Researcher: The target is a cell surface protein from Fusobacterium, possibly just one domain of it: MMLVFWKVLGAISLFNLLKPNQNDSNLNYEIEELKEKVNYLERDKKRSELKKEIKNLKYNISKIDREIDNWDCGVEAPYFQNLCEEVAQLELKLFKLEHKLEHLDSYY

The starting binder is a nanobody: QVQLVESGGGLVQAGGSLRLSCAASGSISSFRSQGWYRQAPGKQRELVAVIFRGNITDYADSVEGRSTISSDNAKNTVYLQLSSLKPEDTAVYYCNARDRYLGGGGPGPDYWGQGTQVTVSS

Predicted structure:
Amino acid sequence: MMLVFWKVLGAISLFNLLKPNQNDSNLNYEIEELKEKVNYLERDKKRSELKKEIKNLKYNISKIDREIDNWDCGVEAPYFQNLCEEVAQLELKLFKLEHKLEHLDSYY
Amino acid sequence: QVQLVESGGGLVQAGGSLRLSCAASGSISSFRSQGWYRQAPGKQRELVAVIFRGNITDYADSVEGRSTISSDNAKNTVYLQLSSLKPEDTAVYYCNARDRYLGGGGPGPDYWGQGTQVTVSS
Repeated sequence: MMLVFWKVLGAISLFNLLKPNQNDSNLNYEIEELKEKVNYLERDKKRSELKKEIKNLKYNISKIDREIDNWDCGVEAPYFQNLCEEVAQLELKLFKLEHKLEHLDSYY
Repeated sequence: QVQLVESGGGLVQAGGSLRLSCAASGSISSFRSQGWYRQAPGKQRELVAVIFRGNITDYADSVEGRSTISSDNAKNTVYLQLSSLKPEDTAVYYCNARDRYLGGGGPGPDYWGQGTQVTVSS
């Protein structure tokens, strides 16, 4: 991402990018190393964001499951049916996110 | 502990149909999800179909439009109907179930069947 790119650029040092008349093969090597670093950091950021989203979703699902488990007003109540439908939609979303995370982990 | 037993696999000609069954040794109404996966030789296991509470379903692109997952809670059984079968559908098909969080709020266990072979001849 843009922030990650600037951090990597700062870590390489402005001196290296501004040196006059650098050997082209040295500059190309540094560019490839930077590209590899950026790719790694972008994947790592995506993985971290997915993990946060998954964790939050699991928390929300567990809250609804506890309410379902404690329900004592009859299963035909519209409120209870809405809880069951809501948790199922969240489970589908969680399932898709976990699959997406599994694909990212296979690159590591 | 819940045991899952698949049945209904076999040899079928391309263009044909097959219904797989997954019988559970306990109630399936409490599971978070139940699903079917498949693994062809030399390939990674992949999702085929999944069903959640409230009959919310999802399908892999490769079988969408020619597969149906359903459940019968009274029989503790989940079904996968496959139609318009292709040789690419040849694989071992596995039933999976994900249990609800138990007591302490931790993740419930995953259950897997032993698999049933589906072979589609051209």

Modeller: Every structure and effect on binding here is a prediction, presumably a reasonable guess, but not a measurement.

Researcher: Numbering sequentially along each chain, the first step changes the binder's Ile56 to Val and Tyr101 to Gly. What happens?

Modeller: Ile56, in CDR2, rests against the target's Ala88, while Tyr101, in CDR3, grazes its Lys58. The variant ranks about the same, so the starting design stays. Valine reaches the target's Ala88 and Leu92, glycine makes no lasting contact, and the binder's Arg32 loses its salt bridge to the target's Glu91. The tyrosine seems dispensable.

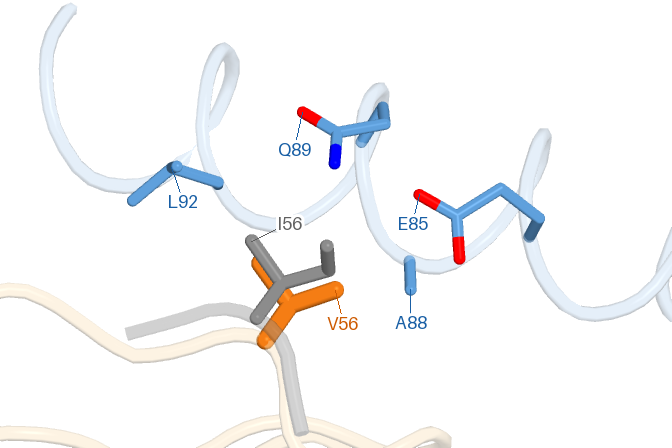
Ile56 to Val near Ala88 and Leu92, with the old side chain gray, the new one orange and target residues blue. These views use one predicted model apiece and draw its polar contacts as dashes; the text counts only contacts that most of the models share.

Researcher: What about Arg53 to Leu with Arg100 to Trp?

Modeller: Arg53, in CDR2, forms salt bridges with the target's Asp65 and Glu91 and touches its Val87. Arg100, in CDR3, pairs with its Asp69. Computed binding goes down sharply. No reliable pose emerges, plausibly because uncharged replacements cannot pair with those acids.

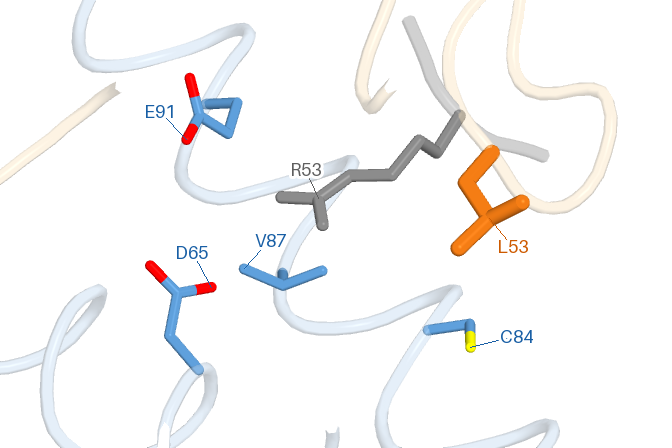
Arg53 to Leu, with the target's Asp65, Val87 and Glu91.

Researcher: And Phe52 to Trp with Ile56 to Arg?

Modeller: Phe52, in CDR2, lies against the target's Glu91, Leu92 and Phe95, and Ile56 against its Ala88. This ranks worse. The placement is uncertain, though extra bulk or charge may suit this largely nonpolar patch poorly.

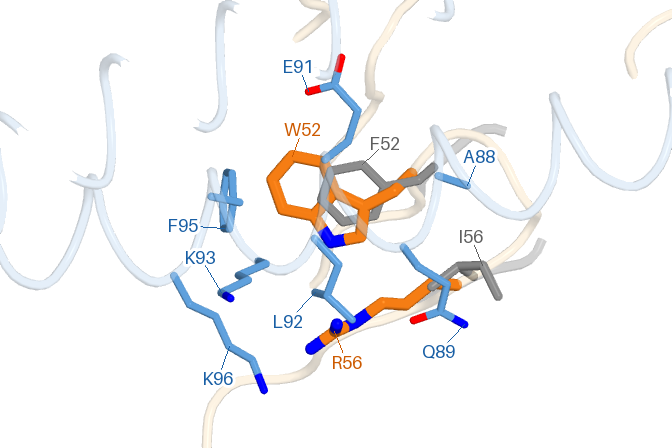
Phe52 to Trp and Ile56 to Arg, laid onto the earlier pose near the target's Ala88, Leu92 and Phe95.

Researcher: How does Arg53 to Ala fare with Tyr101 to Trp?

Modeller: Arg53 bridges the target's Asp65 and Glu91, whereas Tyr101 only brushes its Lys58. The pair is predicted to diminish binding. There is no dependable pose; I suspect the missing arginine, but tryptophan could contribute.

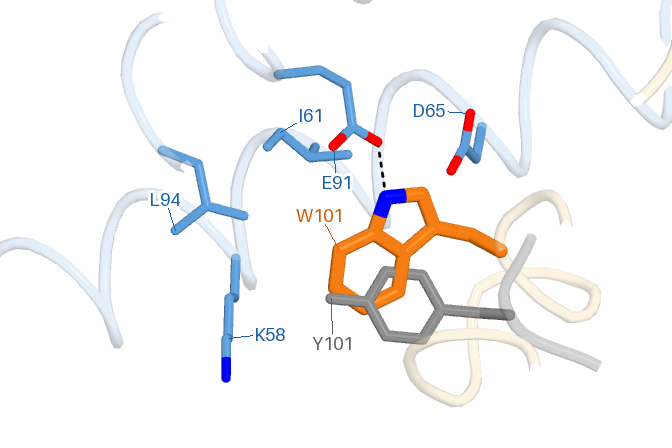
Tyr101 to Trp, with the target's Lys58, Ile61 and Leu94.

Researcher: Suppose we change Arg98 to Leu and Tyr101 to Phe.

Modeller: Arg98, in CDR3, pairs with the target's Glu98, and Tyr101 skims its Lys58. Computed binding is essentially unchanged, and we keep the starting design. Leucine has no stable contact, while phenylalanine settles against the target's Lys58 and Ile61. That packing might offset the lost salt bridge, or neither may matter much here.

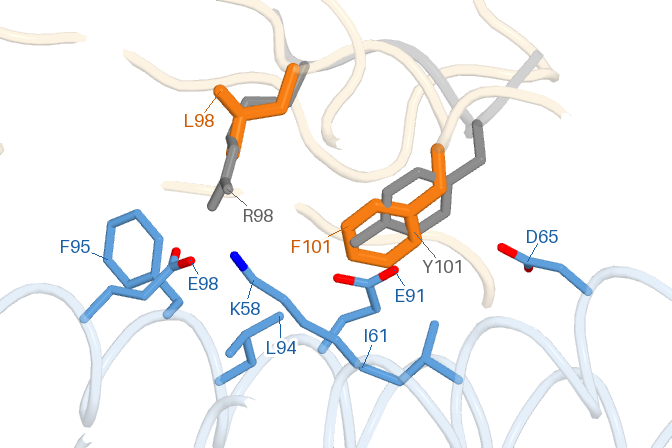
Tyr101 to Phe and Arg98 to Leu, with the target's Lys58, Ile61 and Glu98.

Researcher: What comes of Phe52 to Tyr and Arg100 to Tyr?

Modeller: Phe52 meets the target's Leu92 and Phe95, and Arg100 its Asp69. The variant is predicted to bind more weakly. Its pose is unresolved, so either a hydroxyl at a greasy patch or the lost charge could be responsible.

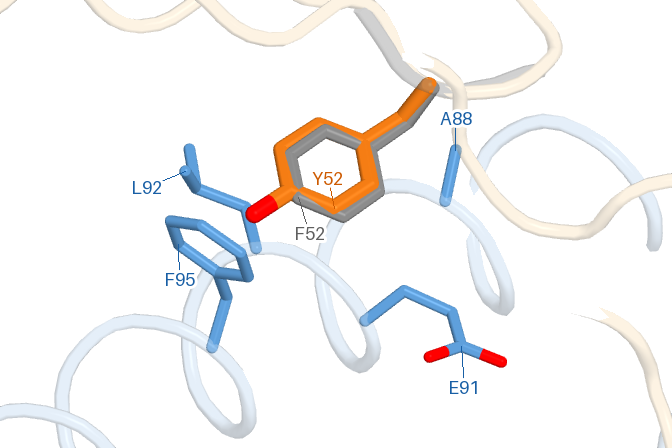
Phe52 to Tyr, laid onto the earlier pose beside the target's Glu91, Leu92 and Phe95.

Researcher: And at those positions, Phe52 to Thr with Arg100 to Pro?

Modeller: The same nonpolar contact and salt bridge are involved. This ranks far worse. No trustworthy pose appears, but threonine offers much less surface than a ring, and proline removes the charge while constraining the loop.

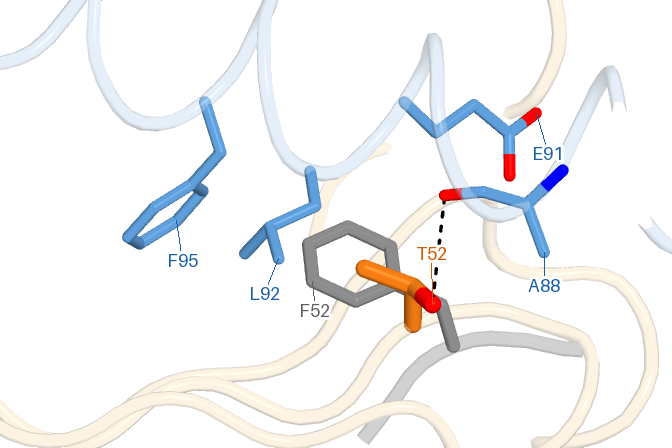
Phe52 to Thr, with the target's Glu91, Leu92 and Phe95.

Researcher: How about Arg32 to Gly with Phe52 to Trp?

Modeller: Arg32, in CDR1, lies along the target's Glu91 and pairs with its charge, and Phe52 touches that glutamate too. These mutations are expected to reduce affinity greatly. The binder cannot be placed reliably, perhaps because two partners of Glu91 change at once.

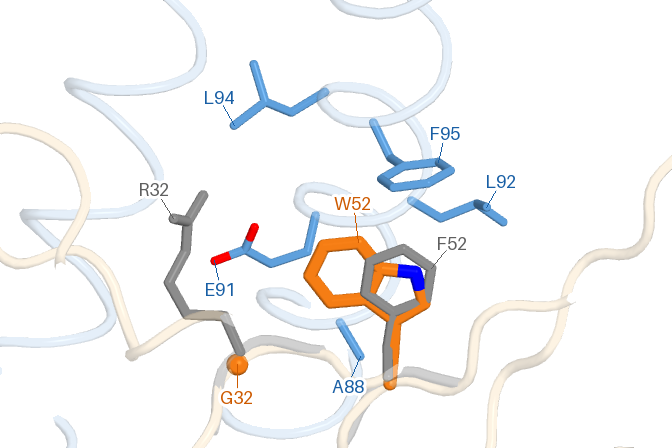
Phe52 to Trp and Arg32 to Gly, laid onto the earlier pose near the target's Glu91, Leu92 and Phe95.

Researcher: What do Gln34 to Met and Tyr101 to Ile do?

Modeller: Gln34, in CDR1, has no persistent target contact, and Tyr101 just grazes the target's Lys58. Together they are predicted to boost binding greatly, making this the best design so far. Neither new side chain holds onto the target. Instead, the binder's Arg100 gains contact with the target's Asp65, and the backbones of Gly103 and Gly104 hydrogen bond to the target's Asp69 and Ser62, respectively. CDR3 may be seated better, though neither mutation can be credited alone.

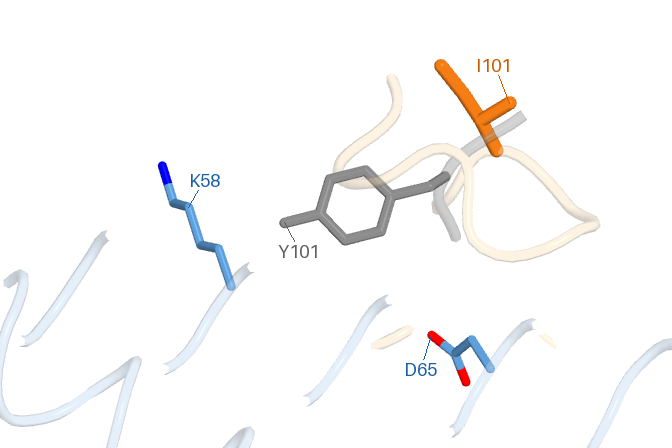
Tyr101 to Ile, with the target's Lys58 and Asp65.

Researcher: Keeping both, what if we add Arg32 to Met and Gly104 to Pro?

Modeller: Arg32 pairs with the target's Glu91, and Gly104 bonds to its Ser62. Against the best design so far, computed binding goes down steeply. Methionine still touches Glu91 but lacks the charge. Proline meets the target's Lys55 and Tyr59, and Ile101 gains packing, yet the Gly103 hydrogen bond disappears, as does a salt bridge from the binder's Asp58 to the target's Lys96. Added packing apparently cannot replace these polar links.

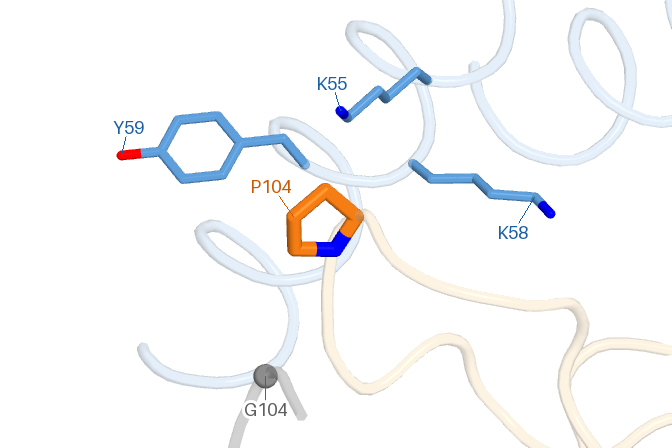
Gly104 to Pro near the target's Lys55, Lys58 and Tyr59, with the old binder laid onto the new pose.

Researcher: What about Phe52 to Tyr with Gly103 to Lys?

Modeller: Phe52 sits against the target's Leu92 and Phe95, and Gly103 bonds to its Asp69. The variant is predicted to bind far more weakly. It docks differently: tyrosine lies by the target's Ser62, Asp65 and Arg66 and hydrogen bonds to Asp69, while lysine only skims Ala88. Either mutation might disfavor the earlier arrangement.

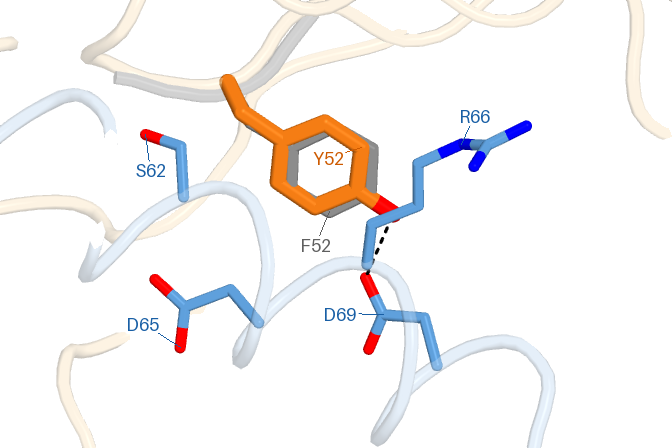
Phe52 to Tyr among the target's Ser62, Asp65, Arg66 and Asp69, with the old binder laid onto the new pose.

Researcher: And Ser29 to Phe with Arg98 to Glu?

Modeller: Ser29, in CDR1, has no regular partner, while Arg98 now touches the target's Phe95 as well as pairing with its Glu98. This ranks much worse. Phenylalanine reaches the target's Cys84, but the new glutamate sits near the target's Glu98, where repulsion is likely. Arg32 switches from Glu91 to that target acid, and both glycine hydrogen bonds vanish.

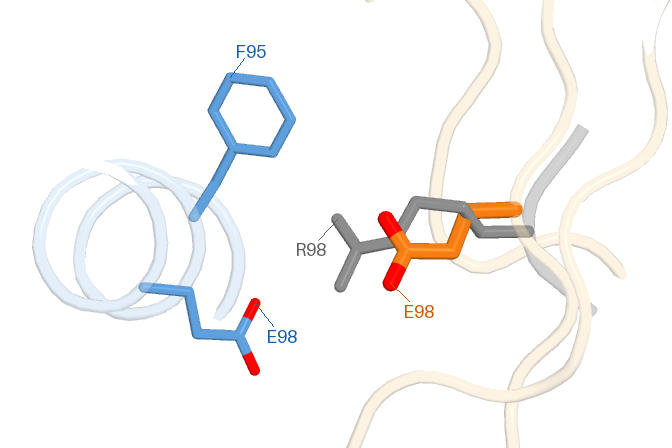
Arg98 to Glu, with the target's Phe95 and Glu98.

Researcher: How do Ile56 to Val and Arg98 to Lys compare?

Modeller: Ile56 now spans the target's Ala88, Gln89 and Leu92, and Arg98 meets its Phe95 and Glu98. A large reduction in affinity is expected. Valine misses Gln89, and lysine keeps Phe95 but not the salt bridge, which Arg32 picks up. Arg100's packing against Asp65 and the Gly103 bond also go. Both positions tolerated changes earlier, so this design may depend on a more exact fit.

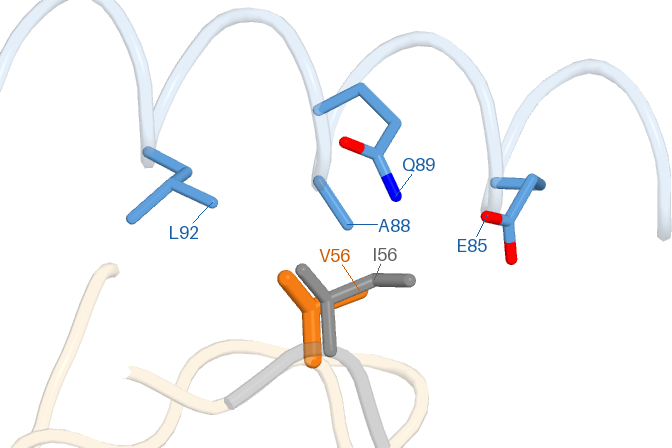
Ile56 to Val, with the target's Ala88, Gln89 and Leu92.

Researcher: What happens with Arg32 to Phe and Gly103 to Ala?

Modeller: Arg32 pairs with the target's Glu91, and Gly103 bonds to its Asp69. They are predicted to diminish binding substantially. Phenylalanine contacts the target's Glu91 and Leu94 without a salt bridge, and alanine merely brushes its Ser62 and Arg66. The Gly104 bond and Arg100's packing are lost too, suggesting that even a methyl group may disturb this loop, though the missing charge could also be the cause.

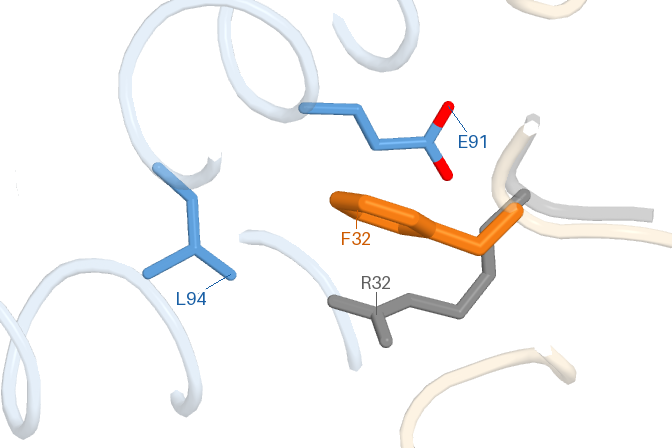
Arg32 to Phe, with the target's Glu91 and Leu94.

Researcher: And Asn55 to Arg with Leu102 to Lys?

Modeller: Asn55, in CDR2, makes no lasting contact, and Leu102, in CDR3, grazes the target's Asp69. The pair is expected to enhance affinity, and becomes the best design so far. Arg55 forms a salt bridge with the target's Glu85, hydrogen bonds to its Gln81 and lies against its Cys84 and Ala88. Arg53 gains packing with Ala88 and Glu91, while Lys102 still only grazes Asp69. The contacts point to arginine's reach and charge, although its effect is not isolated.

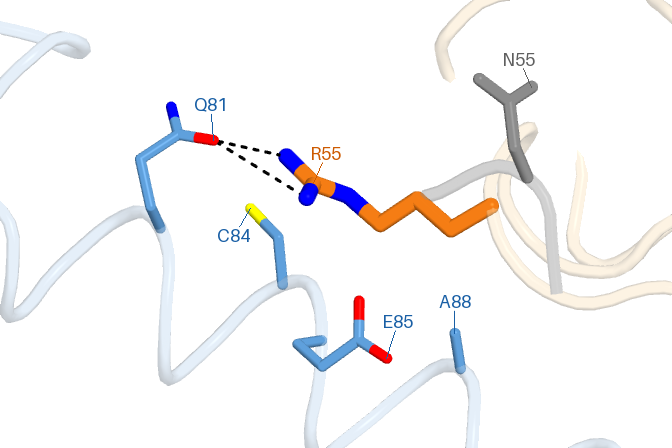
Asn55 to Arg, with the target's Gln81, Cys84, Glu85 and Ala88.

Researcher: Carrying those forward, what about Val50 to Leu and Arg53 to Val?

Modeller: Val50, in CDR2, lightly touches the target's Phe95, and Arg53 bridges its Asp65 and Glu91. Computed binding goes down heavily. No credible pose remains, as in the other steps replacing Arg53, which suggests its salt bridges matter, though each had an accompanying mutation.

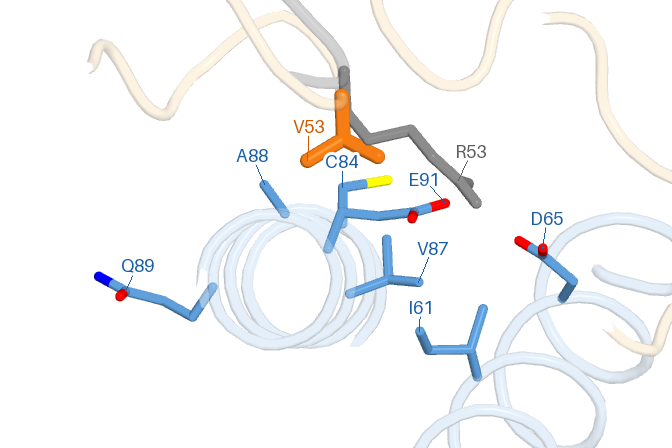
Arg53 to Val, laid onto the earlier pose near the target's Asp65, Val87 and Glu91.

Researcher: Which design is best overall?

Modeller: The one combining Gln34 to Met, Asn55 to Arg, Tyr101 to Ile and Leu102 to Lys. It ranks far better than the start, with a confidently predicted interface: QVQLVESGGGLVQAGGSLRLSCAASGSISSFRSMGWYRQAPGKQRELVAVIFRGRITDYADSVEGRSTISSDNAKNTVYLQLSSLKPEDTAVYYCNARDRIKGGGGPGPDYWGQGTQVTVSS

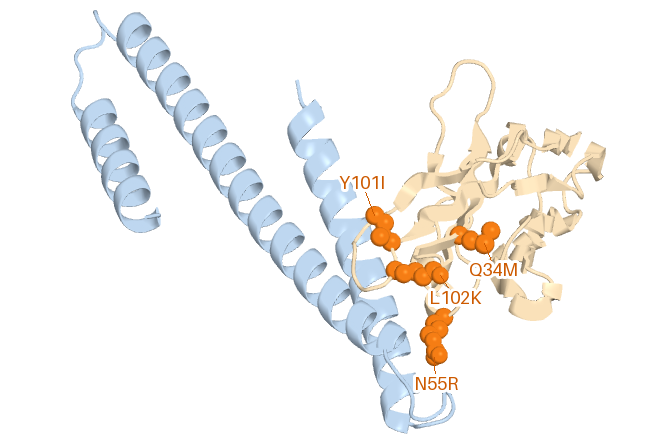
The final complex, target pale blue and binder pale orange, with side chains differing from the start as orange spheres.

Researcher: So what does this target want from a binder?

Modeller: The predictions favor arginines facing its acidic helical surface: Arg32 at Glu91, Arg53 at Asp65 and Glu91, Arg55 at Glu85, Arg98 at Glu98, and Arg100 at Asp65 and Asp69. The binder's Asp58 complements the target's Lys96. They also favor nonpolar side chains, the binder's Phe52, Ile56 and framework Leu47, over the target's Ala88, Leu92 and Phe95 patch, and glycines at binder positions 103 and 104, whose backbones reach the target's Asp69 and Ser62.

They argue against removing Arg32, Arg53 or Arg100, resizing Phe52, putting an acid opposite the target's Glu98, or replacing those glycines. Since the mutations all come in pairs, each preference remains an inference.